# Tuning a nanobody against a Parachela globin

The target is a globin domain-containing protein from Parachela, and the sequence shown may be just one domain of it.

Target sequence: MGSKPSKSSSKSKEKNNTKSTADTNNQLPQQAAPAIDPRFPLTARDKFSLVKSWKTFSRNLESAGKEMLLKLFIEHPDMKDLFPKFKAKTPDQLRNDESFEEAALAHITPYDQAVQDSDNVDILLTNLKRVGRQHKTVPGFQESYFERMEKCLVFALQTTLADAYTENMERIYKIWISWTTEKIREGFRE

The site is mostly helical, mixing nonpolar patches with acidic and polar side chains. The binder is a nanobody (VHH) that meets it with three loops, CDR1, CDR2 and CDR3.

Starting binder: QVQLVETGGGLVQAGGSLRLSCVASGGNFYIIKMGWFRQAPGKERDFVAGIRYGQSKTYYQDSVKGRFTISRDNAKNTVYLQMNSLKPEDTAVYYCKALLFDFSDGFLAEDVWGRGTLVTVSS

Folding the sequences together gives this model.
């Protein structure tokens, strides 16, 4: 017995409350998280978690892209018909096809670039909208197809990260992917 | 239109080193791989080294393995070829090649070539 909640918050009061002149080497840490562009869909803490998790995911970005694009073709066989080089091949035949590997890498690259550009939202938005706009020239492509790819990216994340794809990471990824998809769709509509 | 510009060629003694650079500029594109090819006088262009976007996967012609190193700076759309222990048979015009992708034109990838830079390795 005698279990005292010995937790005292004494260290939370260590604040240097000075209106001192311009000596910056002794600075109080900023109390707020680093500023984040309000257009970006994540807090600074969640963005940090995203970037860290994505770095793990992208160790083999080509393999991740292949799983994403194969999942798309398996779940939505009509999507394969949009790719003239792949139309007549089964998903098993595509897995080691060099043109497919190149296309798979190309289709995951905008997401990888979007993570890299997370500190520059103007560039990020320009690039995502360009991806959407470019799809307007694809015969038979419909705006709703971007959501199909979104689900396939989630599948690739789950498969690659396994136990590291926690509930918290899923929350973060779903916010970021949904926002990213909407920006691509905005470009498609322009 | 995308342009590739090679720099870093020149004259070097056998056993020496050179570093080639290739900068991609212009256009709206994703470069999904870049590489170096070379053409000695009277010969076909031969593959030298290649690198894919966002990964460490690199490829080398057997005769340059251990001597040449390809690397890439994605932020600058630049690829490098560090050439060490150069031999007279490495004398050639070195061409940069990029495989470009955008999401138009039926999802087709397109090769783009640089104009080349001359490397001369003297005995």
């Amino acid at each position: 017995m005698g279990s005292k909640p010995s937790k005292s918050s004494s260290k939370s009061k260590e604040k240097n409350n000075t209106k001192s002149t311009a000596d910056t080497n002794n600075q109080l840490p900023q109390q707020a998280a680093p500023a984040i562009d309000p257009r970006f869909p994540l807090t600074a803490r969640d963005k940090f978690s995203l970037v860290k998790s994505w770095k793990t995911f992208s160790r083999n970005l080509e393999s991740a892209g292949k799983e994403m694009l194969l999942k798309l073709f398996i779940e939505h066989p009509d999507m394969k018909d949009l790719f003239p080089k792949f139309k007549a091949k089964t998903p098993d035949q595509l897995r080691n096809d060099e043109s497919f590997e190149e296309a798979a890498l190309a289709h995951i690259t905008p997401y990888d670039q979007a993570v890299q550009d997370s500190d520059n939202v103007d560039i990020l938005l320009t690039n995502l909208k360009r991806v959407g706009r470019q799809h307007k020239t694809v015969p038979g492509f419909q705006e709703s197809y971007f959501e199909r790819m979104e689900k396939c990216l989630v599948f690739a994340l789950q498969t690659t990260l396994a136990d590291a794809y926690t509930e918290n990471m899923e929350r973060i990824y779903k916010i970021w992917i949904s926002w990213t998809t909407e920006k691509i769709r905005e470009g498609f509509r322009e | 239109q995308v342009q590739l510009v090679e720099t870093g060629g020149g004259l070097v003694q056998a056993g020496g080193s050179l570093r080639l650079s290739c900068v991609a500029s212009g256009g709206n594109f994703y470069i999904i791989k870049m590489g170096w090819f070379r053409q000695a006088p009277g010969k076909e262009r031969d593959f030298v080294a290649g690198i894919r976007y966002g990964q460490s996967k690199t490829y080398y012609q057997d005769s340059v393995k251990g001597r040449f190193t390809i690397s890439r700076d994605n932020a600058k759309n630049t690829v490098y070829l560090q050439m060490n222990s150069l031999k007279p048979e490495d004398t050639a015009v070195y061409y940069c090649k990029a495989l470009l992708f955008d999401f138009s034109d039926g999802f087709l990838a397109e090769d783009v070539w640089g104009r080349g830079t001359l490397v001369t390795v003297s005995s």

Numbering is sequential along each chain and follows no antibody scheme. At the start, binder K33 and R52 pair with target glutamates, while binder Y30, Y53, F101, F103 and F107 lay aromatic rings against the site. All structures and changes in binding here come from computation, not measurement. Each variant is built on the running best, initially the starting binder, and compared with it.

## F103I+F107L

What happens when two CDR3 phenylalanines become isoleucine and leucine?

Predicted affinity falls sharply. Binder I103 touches target Q134 but loses the ring's contacts with target H107, P110, V131 and H135. Binder L107 also lets go of target H135, and the pose shifts. Neither mutation can be blamed alone.

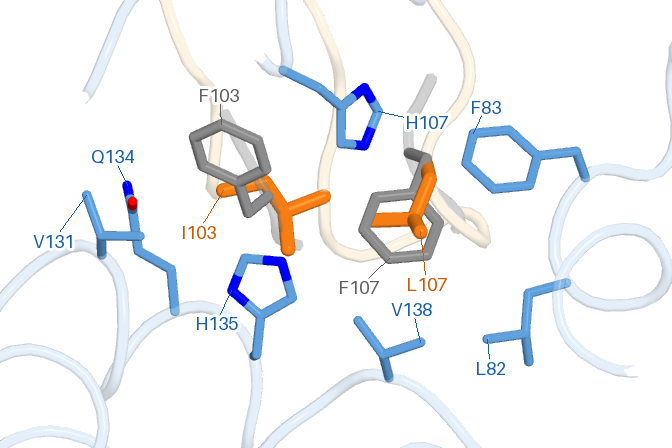
F103I+F107L near target F83, Q134 and H135, with old side chains gray, new ones orange and target residues blue. The close-ups each come from a single predicted structure, whose polar contacts are dashed; some don't hold up in repeat predictions, and the text doesn't count them.

## L99T+D105P

How does CDR3 respond to threonine at 99 and proline at 105?

Predicted affinity falls. The shorter T99 only grazes target E102, against which the leucine rests, so lost packing may contribute. Binder position 105 stays at the fringe of target T137, though proline could constrain the loop.

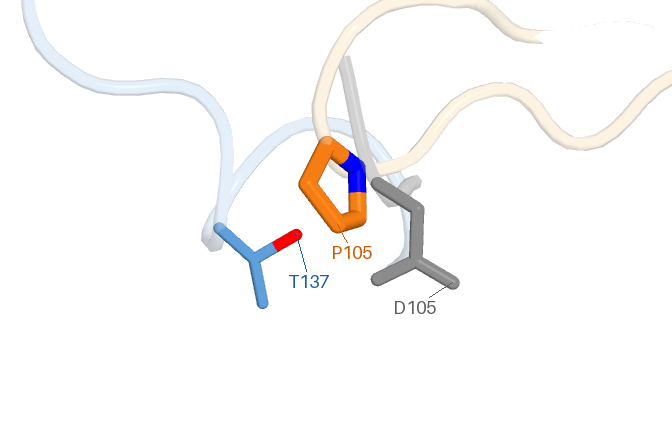
D105P beside target T137.

## F101L+F107Y

What follows from leucine at 101 and tyrosine at 107 in CDR3?

The result is a large fall in predicted affinity. Binder L101 keeps target A106 but loses target H107. Binder Y107 hydrogen-bonds to target H107 and H135, yet the pose moves and the new bonds apparently fail to offset the losses.

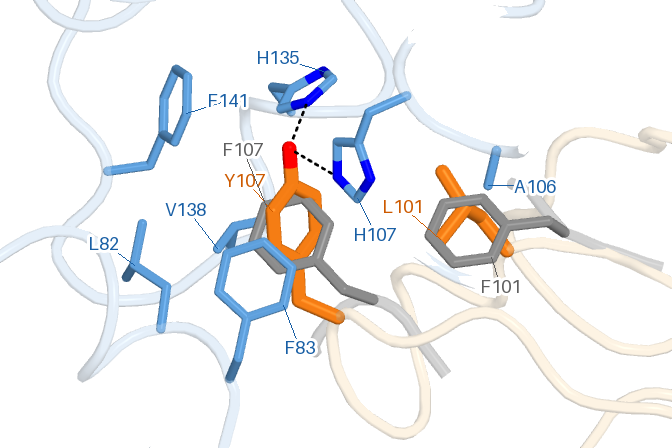
F101L+F107Y among target F83, A106, H107 and H135.

## I32Y+G106R

What comes of larger residues, tyrosine at CDR1 position 32 and arginine at CDR3 position 106?

Predicted affinity falls steeply. Binder Y32 adds a hydrogen bond to target E102, while R106 merely skims the target loop around P84. The binder shifts and loses salt bridges to target E98 and E101, perhaps to accommodate the bulk.

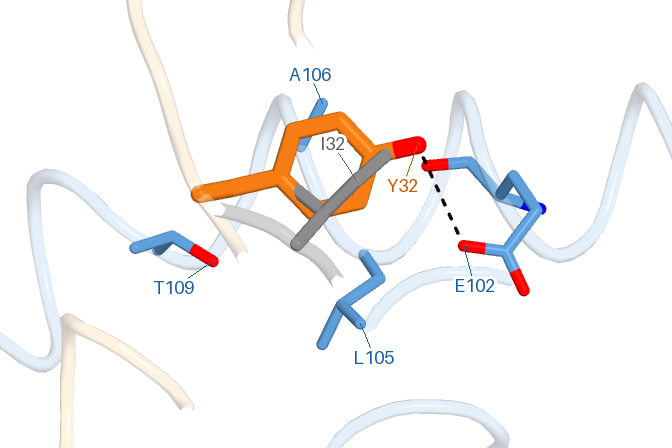
I32Y with target E102, L105 and A106.

## I32V+S104G+G106Q

How does valine at CDR1 position 32 fare with glycine at 104 and glutamine at 106 in CDR3?

Together they make predicted affinity fall. Binder V32 still meets target E102 and A106, G104 hydrogen-bonds through its backbone to target Q134 and T137, and Q106 reaches target P84. These contacts do not explain the decline.

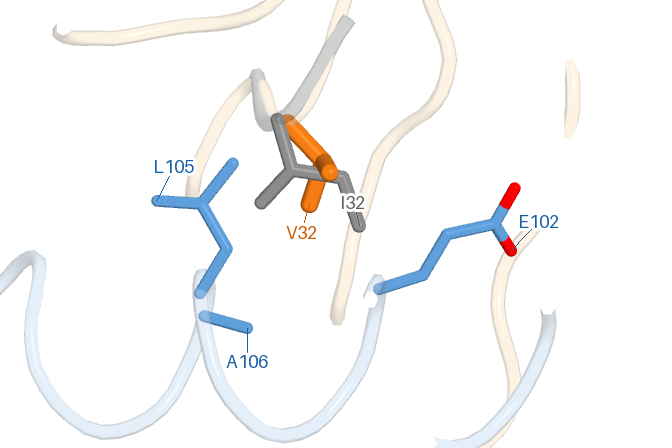
I32V beside target E102, L105 and A106.

## Y53S+L108D

What if CDR2 takes serine at 53 and CDR3 takes aspartate at 108?

Predicted affinity falls a long way. Binder Y53 lies against target L61 and T109 and hydrogen-bonds to target D112, Q113 and Q116; the small serine gives up nearly all of this. A new salt bridge from binder D108 to target K85 seems poor compensation.

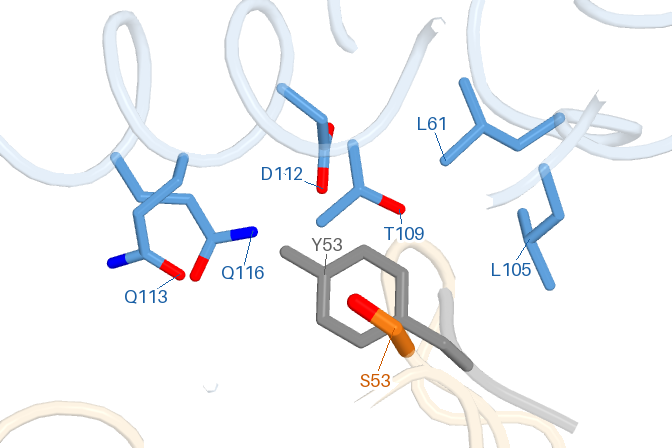
Y53S facing target L61, T109, D112, Q113 and Q116.

## G54A+F103I+G106Q

What results from alanine at CDR2 position 54, with isoleucine at 103 and glutamine at 106 in CDR3?

Predicted affinity rises, and this variant becomes the running best. Binder I103 sits against target Q134 and H135, while A54 and Q106 make only faint contacts. The pose shifts, and binder N28 leaves target R130 to join the binder's F29 backbone in hydrogen-bonding to target Q134.

Similar CDR1 bonds appear with F103I+F107L, so they cannot be the whole explanation. G54A is the only previously untried mutation, but its effect is not isolated.

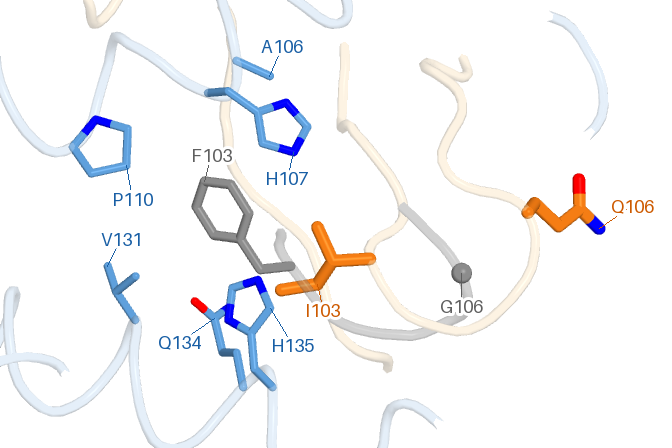
F103I+G106Q with target H107, P110, Q134 and H135.

## F29Y+F101A+F107Y

How do tyrosines at CDR1 position 29 and CDR3 position 107 combine with alanine at 101?

Predicted affinity falls heavily. Binder F101 spans target F83, A103, A106 and H107, whereas alanine scarcely reaches target A106, a likely cost. Binder Y107 moves toward target H107 and H135, and Y29 preserves the backbone bond to target Q134.

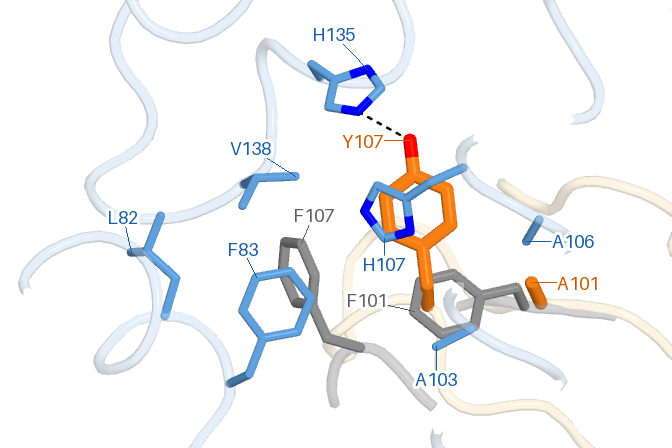
F101A+F107Y amid target F83, A103, A106, H107 and H135.

## I32V+I103M+A109V

What do three nonpolar swaps do, valine at 32 in CDR1, and methionine at 103 and valine at 109 in CDR3?

They bring a large fall in predicted affinity. Binder M103 retains target Q134 and H135, but both valines lose their predecessors' contact with target E102. The pose also changes, suggesting that even conservative swaps can add up to a different fit.

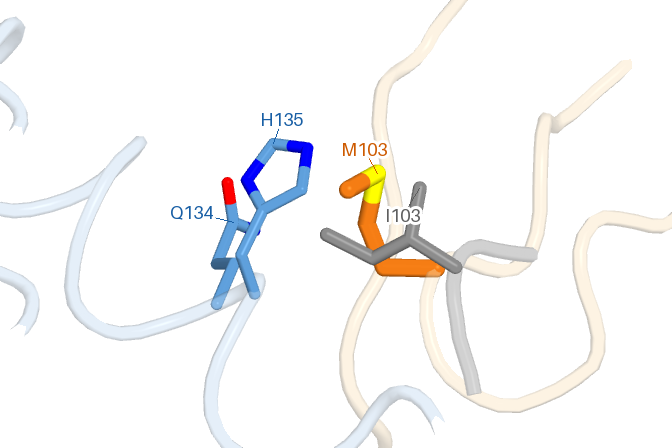
I103M against target Q134 and H135.

## F29Y+Y53E+A54P

What happens with tyrosine at CDR1 position 29, plus glutamate at 53 and proline at 54 in CDR2?

Predicted affinity falls drastically. No reliable bound arrangement emerges, so contacts cannot be compared. Glutamate might be repelled by target D112, and proline might distort CDR2, but both ideas are conjecture.

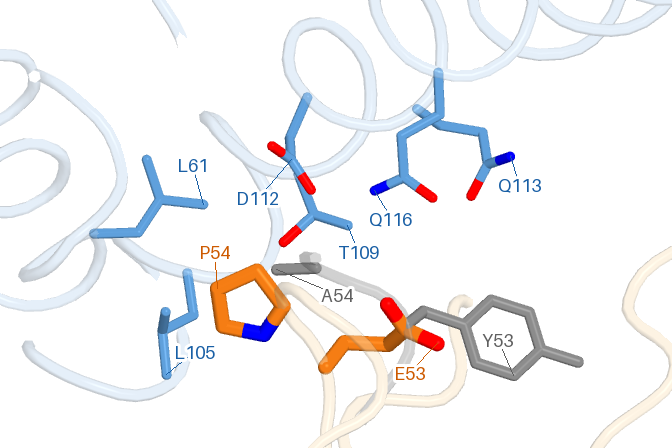
Y53E+A54P with target L61, T109, D112 and Q116.

## N28Q+Y53H+A54N

How does the binder take glutamine at CDR1 position 28, with histidine at 53 and asparagine at 54 in CDR2?

Its predicted affinity falls sharply, and its placement is too uncertain to interpret. In the running best, binder N28 hydrogen-bonds to target Q134 and T137, and A54 lies near target L61, T109 and D112. Longer side chains may fit poorly at either spot.

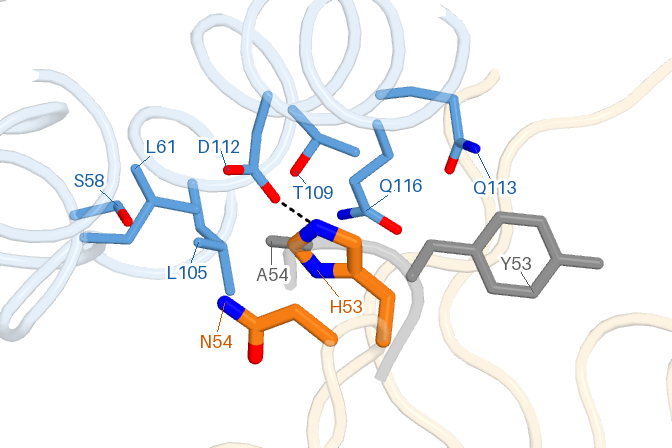
Y53H+A54N with target S58, L61, D112 and Q116.

## R52F+S104V

What is the effect of phenylalanine at CDR2 position 52 and valine at CDR3 position 104?

Predicted affinity falls far below that of the running best. Binder R52 forms a salt bridge with target E62, while the uncharged phenylalanine finds no lasting partner. Binder V104 only brushes target T137, V138 and P139. The lost charge pair is a plausible cause.

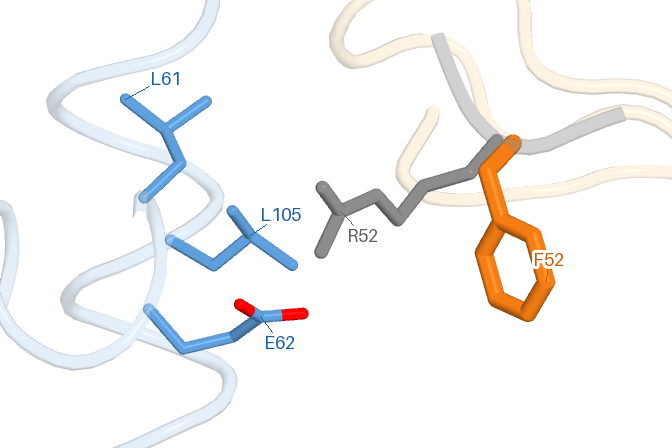
R52F near target L61, E62 and L105.

## Y30I+S104G

Where do isoleucine at CDR1 position 30 and glycine at CDR3 position 104 lead?

Predicted affinity rises, and both mutations join the running best. Binder I30 keeps target A106 and P110 while giving up target H107 and V131, and G104 has no stable contact. Binder framework residue N74 gains a backbone hydrogen bond to target R130. Smaller side chains may let the nanobody settle more comfortably.

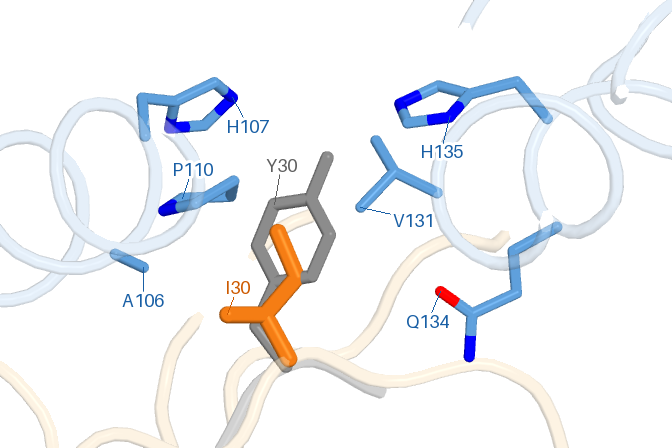
Y30I among target A106, H107, P110 and V131.

## L99T+F107L+A109V

What if CDR3 carries threonine at 99, leucine at 107 and valine at 109?

Predicted affinity falls. Binder L107 maintains contact with target L82, F83 and V138, and V109 meets target E102 and A103. However, T99 again draws away from target E102, and binder Y53 and R72 lose hydrogen bonds to target Q116, which may account for the decline.

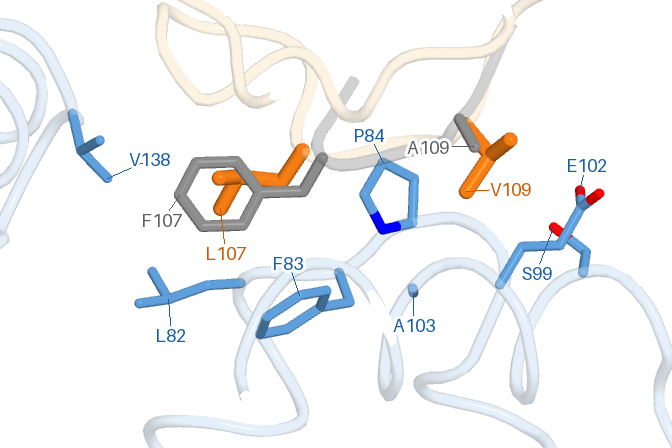
F107L+A109V with target L82, F83, E102, A103 and V138.

## I30V+I31L+Y53L

What changes with valine at 30 and leucine at 31 in CDR1, plus leucine at CDR2 position 53?

Predicted affinity holds about level, so the running best stays. Binder V30 loses target P110, and position 31 remains peripheral. Binder L53 loses target Q113 but keeps the backbone bond to target Q116, suggesting that tyrosine is dispensable in this pose.

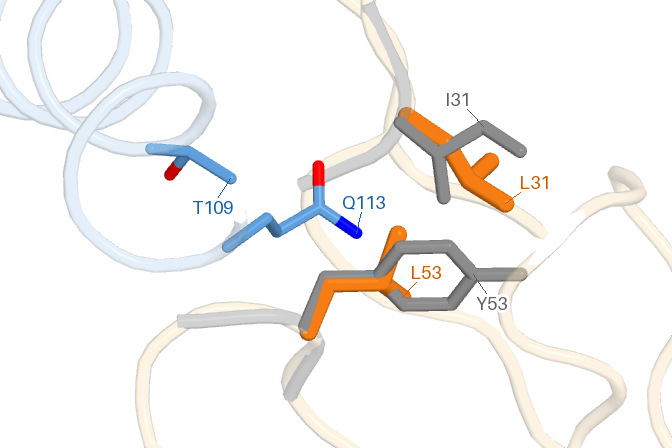
I31L+Y53L beside target T109 and Q113.

## F29R+F101Y+D105G

How does arginine at CDR1 position 29 fare alongside tyrosine at 101 and glycine at 105 in CDR3?

A steep fall in predicted affinity follows. Binder R29 loses the backbone bond to target Q134, and G105 sheds a marginal contact with target P84. Binder Y101 no longer meets target F83, possibly because its hydroxyl suits that nonpolar patch poorly.

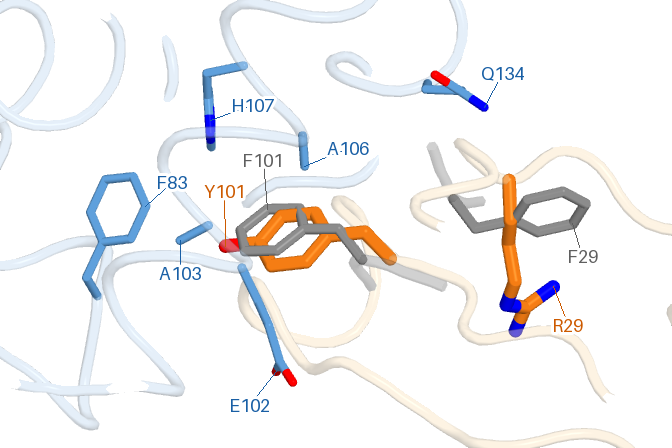
F29R+F101Y with target F83, A103, A106, H107 and Q134.

## Y53W+F107L+A109V

What does tryptophan at CDR2 position 53 do with leucine at 107 and valine at 109 in CDR3?

Predicted affinity rises, and all three mutations are kept. Binder W53 rests on target T109, L107 moves to target P84, and V109 has no persistent contact. Binder K33 gains a salt bridge to target E102 and Q55 a hydrogen bond to target D112, although binder N28 loses hydrogen bonds.

The same CDR3 pair fares worse alongside L99T, so gaining W53, retaining L99 or both probably make the difference.

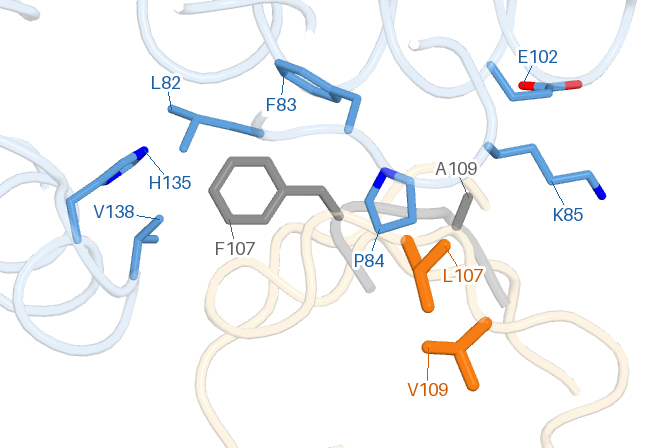
F107L+A109V with target L82, F83, P84 and E102.

## The resulting design

The best design overall carries Y30I+Y53W+G54A+F103I+S104G+G106Q+F107L+A109V. Its predicted affinity is far above that of the starting binder, and its interface is modelled with confidence.

Final binder: QVQLVETGGGLVQAGGSLRLSCVASGGNFIIIKMGWFRQAPGKERDFVAGIRWAQSKTYYQDSVKGRFTISRDNAKNTVYLQMNSLKPEDTAVYYCKALLFDIGDQLLVEDVWGRGTLVTVSS

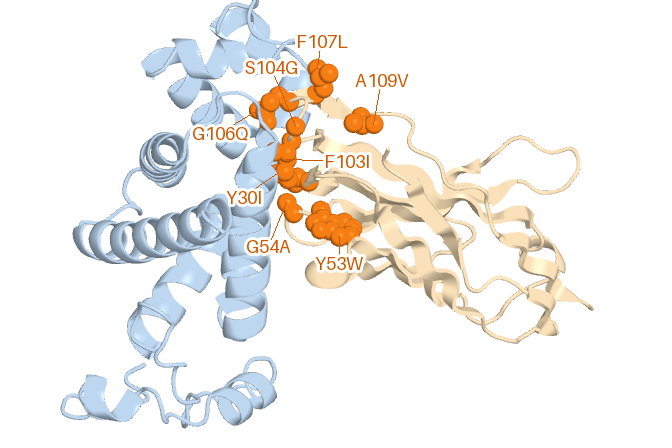
The whole final complex, with the target pale blue, the binder pale orange and side chains that differ from the start as orange spheres.

## What this target wants from a binder

Because every variant combines mutations, preferences at single positions are inferences.

At the center, the predictions favor phenylalanine at binder position 101, against target F83, A103, A106 and H107. Variants with leucine, alanine or tyrosine there all fare far worse. Aliphatic binder I32 and L99 cover the target helix around E102, and every variant replacing either loses ground.

Around this core, the predictions favor positive binder K33 and R52 opposite target E102 and E62. Polar binder Q55 hydrogen-bonds to target S58 and D112, framework R72 to target Q113 and Q116, and the binder's F29 backbone to target Q134.

In CDR2, the favored pattern is a large, mostly nonpolar residue at 53 (tryptophan, tyrosine or leucine) beside a small alanine at 54. Combinations placing serine, glutamate or histidine at 53, or proline or asparagine at 54, are predicted to bind much more weakly and are best avoided.

Binder positions 30, 103 and 107 can trade rings for isoleucine or leucine, but F103I and F107L each appear in both gains and losses. The predictions favor these swaps in particular combinations, and an extra hydrogen bond or salt bridge is no guarantee of higher predicted affinity when packing elsewhere is lost.